Biochemist: The target is the type VII secretion system protein EssD-like domain-containing protein from bacteria.

Target sequence: MPSYPMLAQYLAVVPAGSGESGFAPQIIPYLTDIWLREYFARVRKCDVVEVPIDRFTYLFDIEPGRLIAAWGVSRGKHSAPRPASRMKGHPKGGGADTHRGHAIAHTLGGGTDINLVPQLGSVNVGAFRVLEKEAVATPGALYFTHFIYRGARDQRASWVEQGLLVPGRAPKVTLHGN

Starting minibinder: RLSVIDRLRLILRDPDLDFVRLADGIYVASDADAVYVAFASSSGAFLTVYIYSPDGTVIIHYRYDPDADDDDR

The predicted pose of the binder on its target:
Amino acid sequence: MPSYPMLAQYLAVVPAGSGESGFAPQIIPYLTDIWLREYFARVRKCDVVEVPIDRFTYLFDIEPGRLIAAWGVSRGKHSAPRPASRMKGHPKGGGADTHRGHAIAHTLGGGTDINLVPQLGSVNVGAFRVLEKEAVATPGALYFTHFIYRGARDQRASWVEQGLLVPGRAPKVTLHGN
Amino acid sequence: RLSVIDRLRLILRDPDLDFVRLADGIYVASDADAVYVAFASSSGAFLTVYIYSPDGTVIIHYRYDPDADDDDR
């Protein structure tokens, strides 16, 4: 399980109202370095792409076709309709009782395609939504999800972390079974 | 066995990219679509490729393949 011993210290110096530029120099590289190191320790072979799509950035392993992490700064509630189209065959099924969950909530502006993950129904409609609602209510906060896989070929993450990083507040990182 | 440049061309799906080695483990190329900056570990098992598009988009590949030097034998 990942540990973030410097996160509170790094968050304490992010200026309020700075938006993405406040997180980019230190917090985002700190997080992505931890996520990639954890991922590389568990997989023998990967091709991870870091790609920005609109206001959000994704770490996606194109070798197995699965999402490692997604992040972006909240700008409040996003009210555009959900798009109908999706990446063909993605996400692959995660087993019984799984749904196509959003790594970044639609209400935060998260799209489809690589943003869709296999998610247990209880996680998708329950505890996961509590922090999503807080993120929607907190413009200027960095929101992230981090998907932790047991096996190199698993399509459903065994755990998902949510993070909400608000300048002037303690970091909030929550681990969910998936 | 594939060279680092050959592997970069495969990762980027572009056999015509003319990478130049700037230093040990550092490679660059450009075309009409982007500038490419690649870093290779000393073993070659880890490659990082930065793709800079004219619109300011940056896409990064983190490729890990500990058997890369042996895959072609």

Structural biologist: The structures here are computed, so every effect on binding is a prediction, not a measurement.

Biochemist: Might the binder's S42P, I60T, Y64F variant be expected to bind more poorly?

Structural biologist: Yes, much poorer binding is expected. Binder I60 and Y64 normally make backbone hydrogen bonds with target E50 and C46 and rest against E50 and R44, respectively. Binder S42 sits in a loop without lasting target contact. The candidate can't be placed reliably on the target, and no one mutation can be blamed. The starting design remains the parent sequence.

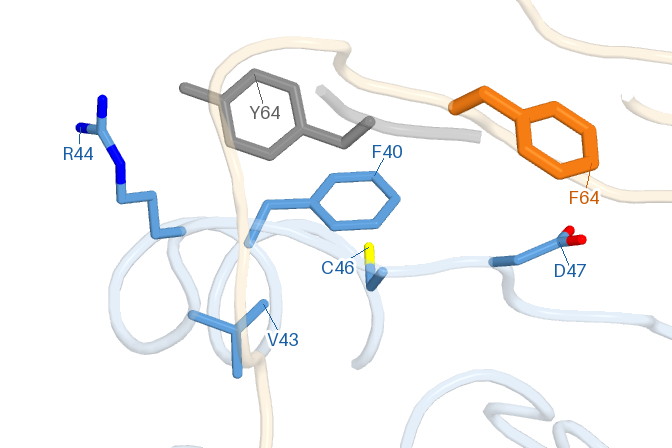
Y64F overlaid on the parent's pose, with the old side chain gray, the new one orange, and target residues including F40, R44 and C46 blue. Here and below, any dashes link polar atoms that lie close in one sampled model; the discussion ignores those that don't recur across predictions.

Biochemist: Good or bad for binding: F46L, I60T and Y64F?

Structural biologist: Very bad, by prediction. Binder F46, on strand 4, lies against target F40 in the parent, but this candidate has no dependable pose. Both candidates so far share I60T and Y64F on strand 5, which casts suspicion on that pair without separating them.

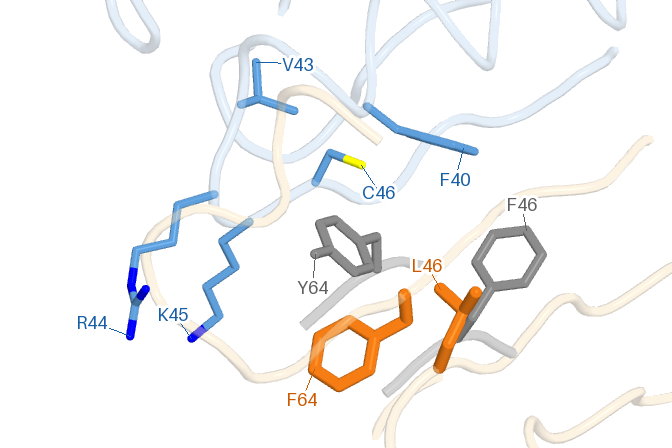
Y64F and F46L overlaid on the parent's pose, near target F40, R44 and C46.

Biochemist: Does F46L alone impair binding?

Structural biologist: No, it improves predicted binding. Leucine keeps the contact with target F40, and a smaller, branched hydrophobic side chain may fit against that ring more comfortably. F46L joins the parent sequence.

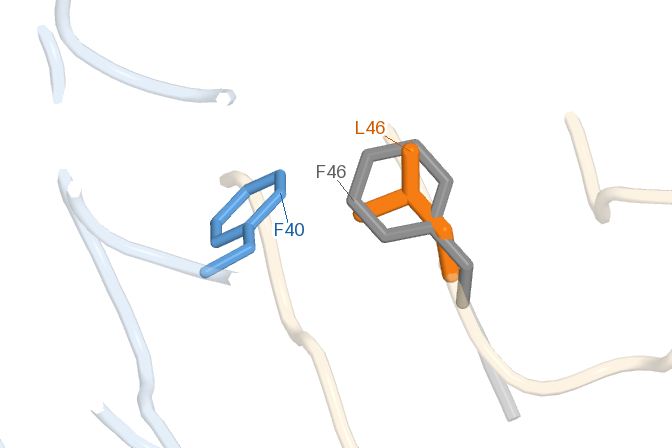
F46L beside target F40.

Biochemist: Up, down, or flat: binding after L46Q, I60L, H61I and Y64S?

Structural biologist: Sharply down in the prediction. In the parent, binder L46 and Y64 both touch target F40, while binder H61 hydrogen-bonds to target D47. Glutamine and serine might strip hydrophobic cover from F40, but with four mutations and no trustworthy pose, that is conjecture.

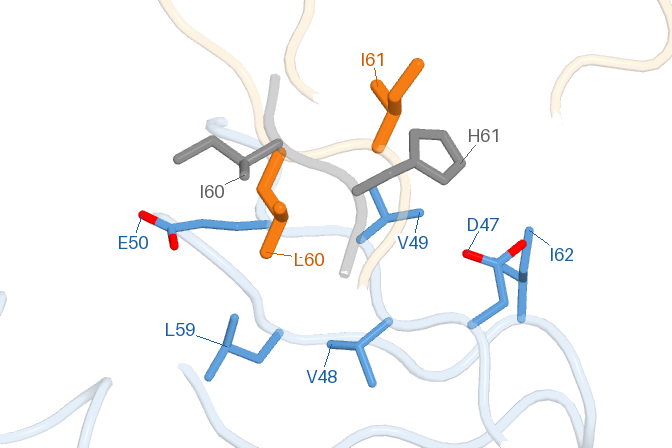
H61I and I60L overlaid on the parent's pose, near target D47, V49 and E50.

Biochemist: Are S30E, L46R, I59V and H61R tolerated without loss of affinity?

Structural biologist: No, much of the predicted affinity is lost. Binder S30 has no stable target contact, while L46, I59 and H61 meet target F40, V51 and V49. Charged arginines may suit those nonpolar partners poorly, though the candidate's placement is too uncertain to tell.

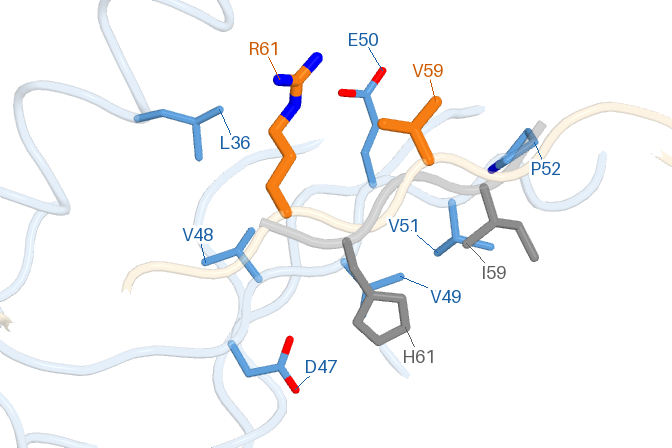
H61R and I59V overlaid on the parent's pose, near target D47, V49 and V51.

Biochemist: Might L46F, I60M, Y62L and Y64R be expected to weaken binding?

Structural biologist: Yes, far weaker binding is expected. Binder Y62 ordinarily lies against target L36 and V48, pairs with the V48 backbone and hydrogen-bonds to E50. Leucine lacks both its ring and its hydroxyl. That could contribute, as could undoing F46L, but no convincing complex emerges.

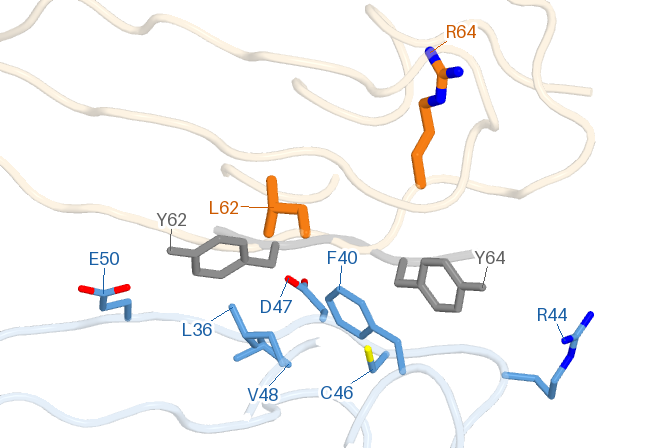
Y62L and Y64R overlaid on the parent's pose, near target L36, F40, V48 and E50.

Biochemist: Good or bad for binding: V58F, I60M and R63K?

Structural biologist: Bad, by a wide predicted margin. In the parent, binder V58 only grazes target E50 and P52, I60 leans on E50, and R63 forms a salt bridge with target D47. Lysine preserves the charge, yet the combination has no reliable pose, leaving the cause unresolved.

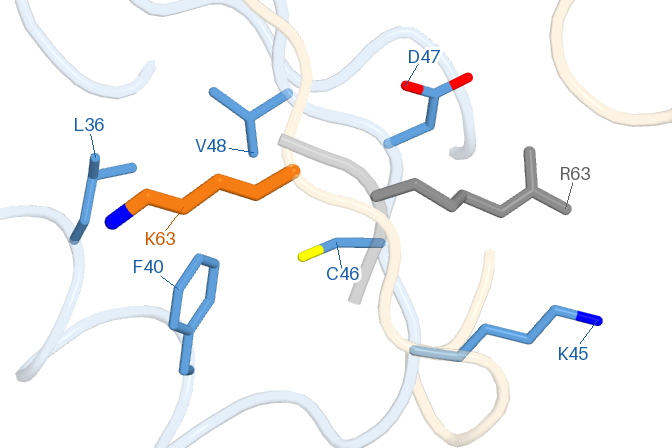
R63K overlaid on the parent's pose, near target K45, C46 and D47.

Biochemist: Does R63H impair binding?

Structural biologist: No, modelled binding improves. Arginine pairs with target D47 but also brings positive charge close to target K45. The shorter, mostly neutral histidine only brushes target C46 and D47, so relief of repulsion may outweigh the lost salt bridge. R63H is carried forward.

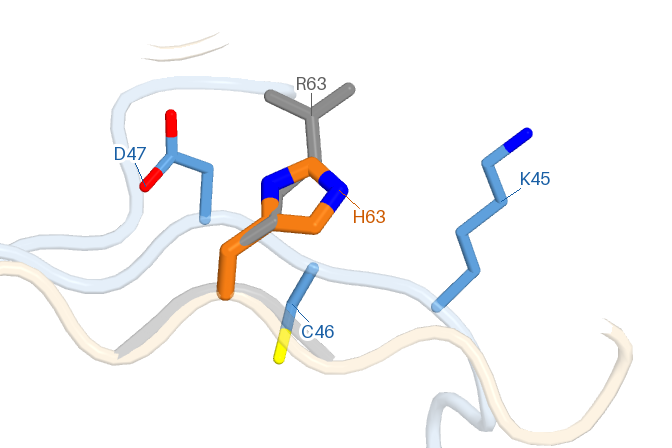
R63H beside target K45, C46 and D47.

Biochemist: Up, down, or flat after V58I?

Structural biologist: Predicted binding goes far down. Binder V58, on strand 5, scarcely reaches target E50 and P52, yet with isoleucine the binder has no well-defined placement. Those faint contacts don't explain the drop.

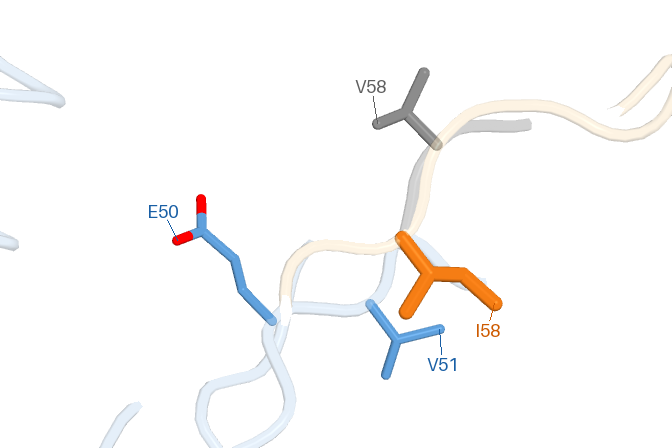
V58I near target E50 and V51.

Biochemist: Are I59V and P66A tolerated without loss of affinity?

Structural biologist: Yes, and predicted affinity even improves. Binder A66, in the loop after strand 5, keeps proline's contact with target R44 and adds a backbone hydrogen bond to it. Unlike proline, alanine has an amide hydrogen and a freer backbone, which may help. Meanwhile, binder V59 only skims target V51, where isoleucine packed, and binder D65 loses its salt bridge to target K45. Both mutations enter the parent sequence, their separate effects unknown.

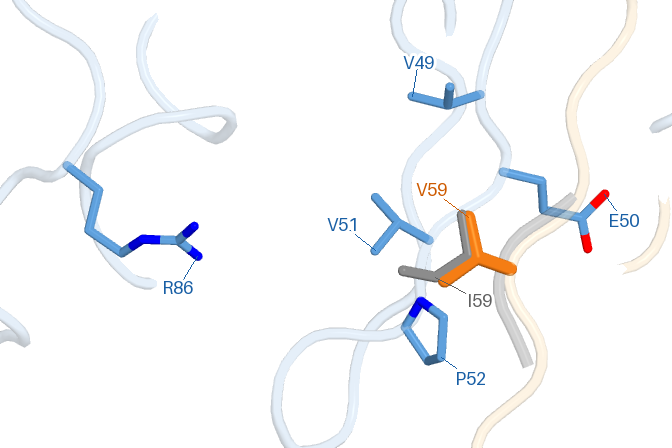
I59V near target E50, V51 and P52.

Biochemist: Might the L46P, H63F variant bind more poorly?

Structural biologist: Yes, it is expected to bind much more poorly. Binder P46 still meets target F40, F63 presses against target D47 where histidine hardly did, and Y62 gains contact with target L59, so the contacts offer no clear explanation. Proline may strain strand 4, or a nonpolar ring may be a poor neighbor for aspartate.

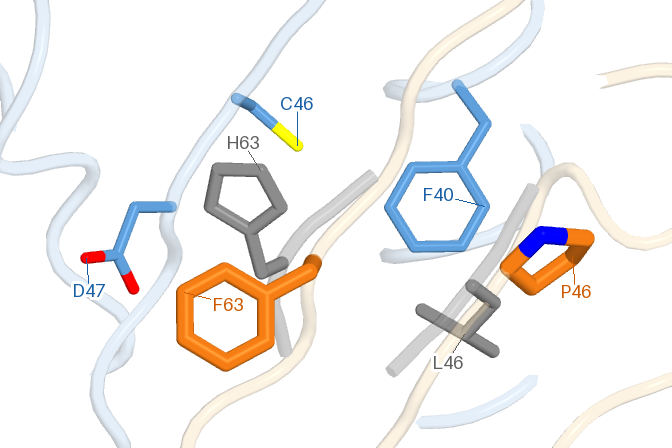
H63F and L46P with target F40, C46 and D47.

Biochemist: Good or bad for binding: V20E, S53Q and H61L?

Structural biologist: Good, according to the prediction. Binder H61 hydrogen-bonds to target D47 and touches V49. Leucine instead rests against D47, and binder H63 now supplies a hydrogen bond to that aspartate, perhaps a better arrangement. Binder positions 20 and 53 have no persistent target contact before or after, but could still contribute. All three mutations are kept.

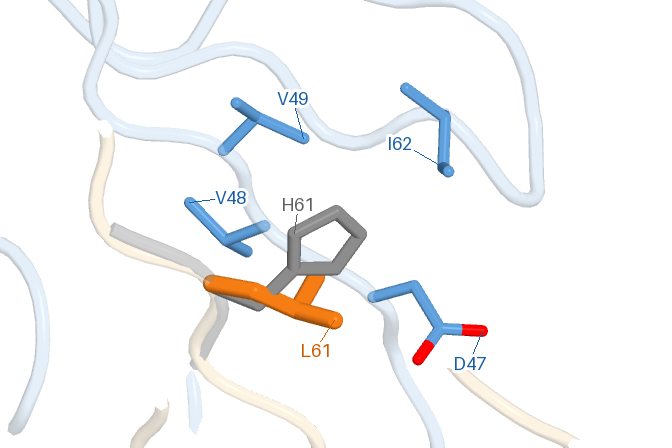
H61L near target D47, V48 and V49.

Biochemist: Does Y62E impair binding?

Structural biologist: Yes, predicted binding is severely impaired. Tyrosine covers target L36 and V48 and hydrogen-bonds to E50, whereas the glutamate candidate has no credible pose. It probably suffers from losing the ring and bringing negative charge toward E50. Here the loss traces to a single position.

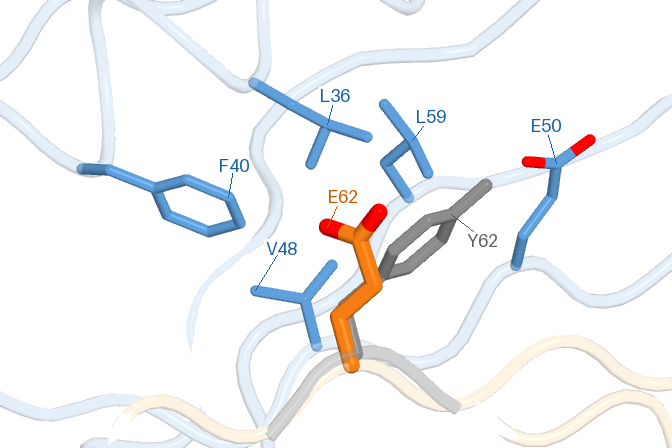
Y62E overlaid on the parent's pose, near target L36, V48 and E50.

Biochemist: Up, down, or flat: binding after D6E and V58I?

Structural biologist: About flat, as modelled. Binder position 6, in helix 1, makes no lasting target contact either way, and I58 grazes target E50 and P52 just as valine does. The contrast with V58I earlier suggests its effect depends on the surrounding sequence. Neither mutation is kept.

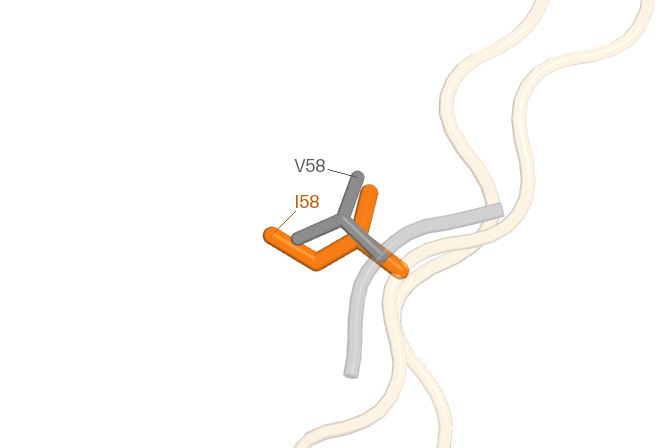
V58I, with no target residue close enough to be drawn.

Biochemist: Are I60T, L61R and Y62R tolerated without loss of affinity?

Structural biologist: No, computed affinity falls steeply. Binder R61 gains a salt bridge to target D47 and touches V49. Binder R62 forms one with target E50 and keeps the backbone bond to V48, but lies against L36 and F40 instead of L36 and V48. Binder T60 keeps its backbone bond to E50 while losing the packing, and H63 loses its hydrogen bond to D47. The new charge pairs apparently can't repay those losses.

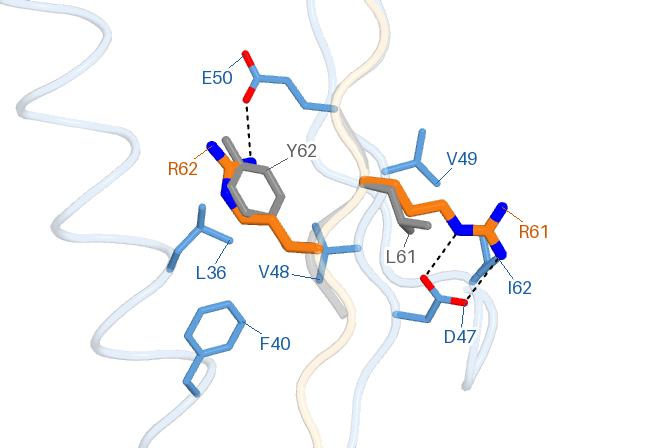
Y62R and L61R near target L36, F40, D47 and E50.

Biochemist: Might I11V, D31S, D70V and D72L be expected to weaken binding?

Structural biologist: No, better binding is expected. Binder position 11, in helix 1, brushes target D47 before and after. In the binder's tail, D70V gives up a faint contact with target R44, while positions 31 and 72 have no steady partner on the target. The contacts don't explain the gain, though removing three negative charges might matter. All four join the parent sequence.

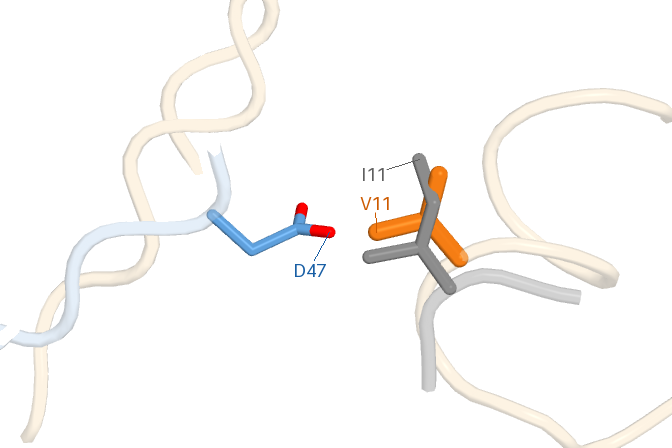
I11V near target D47.

Biochemist: Good or bad for binding: V11I?

Structural biologist: Neither; predicted binding is about the same. Restoring isoleucine loses the marginal contact with target D47, and the flat outcome suggests the preceding gain owes more to the other three mutations. The parent sequence keeps V11.

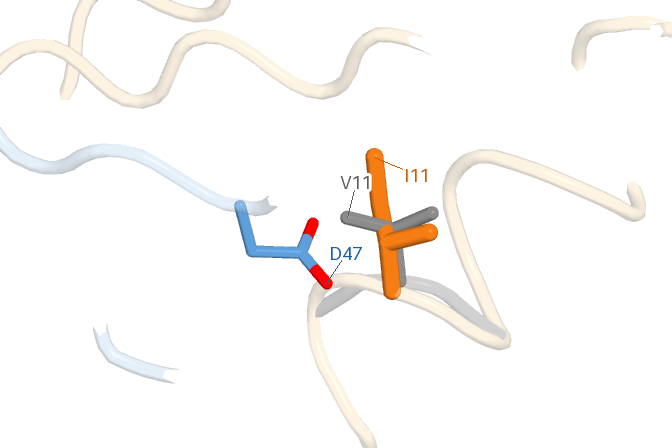
V11I near target D47.

Biochemist: Which design comes out best overall?

Structural biologist: The one carrying I11V, V20E, D31S, F46L, S53Q, I59V, H61L, R63H, P66A, D70V and D72L. It is predicted to bind far better than the starting design, with a confidently modelled interface.

Final sequence: RLSVIDRLRLVLRDPDLDFERLADGIYVASSADAVYVAFASSSGALLTVYIYQPDGTVVILYHYDADADVDLR

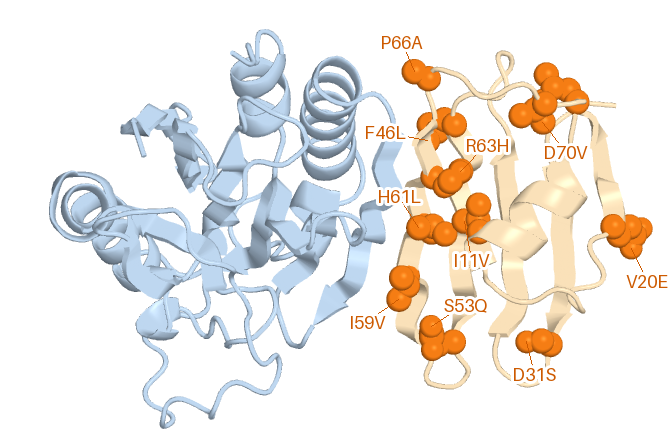
The final complex, with the target pale blue, the binder pale orange, and side chains that differ from the start as orange spheres.

Biochemist: What does this target want from a binder?

Structural biologist: The predictions favor a strand that pairs with the target's own, with backbone hydrogen bonds from binder I60, Y62 and Y64 to target E50, V48 and C46, extended by binder A66 to target R44. Tyrosine at 62 has the clearest support, offering a ring for target L36 and V48 and a hydrogen bond for E50. Keeping hydrophobic I60 and aromatic Y64 also looks favorable, though their replacements appear only in combinations.

Around that core, they favor leucine at binder 46 against target F40, and histidine over arginine at 63, alongside L61 at target D47. In the best design, binder T57 also rests on target P52, and acidic binder D65 and D67 form salt bridges with target K45 and R44.

They argue against glutamate at binder 62 and, less directly, against proline or polar side chains at 46 and trading the strand's packing for arginine salt bridges. Even a conservative mutation at the edge, such as V58I, can be costly in one sequence and neutral in another.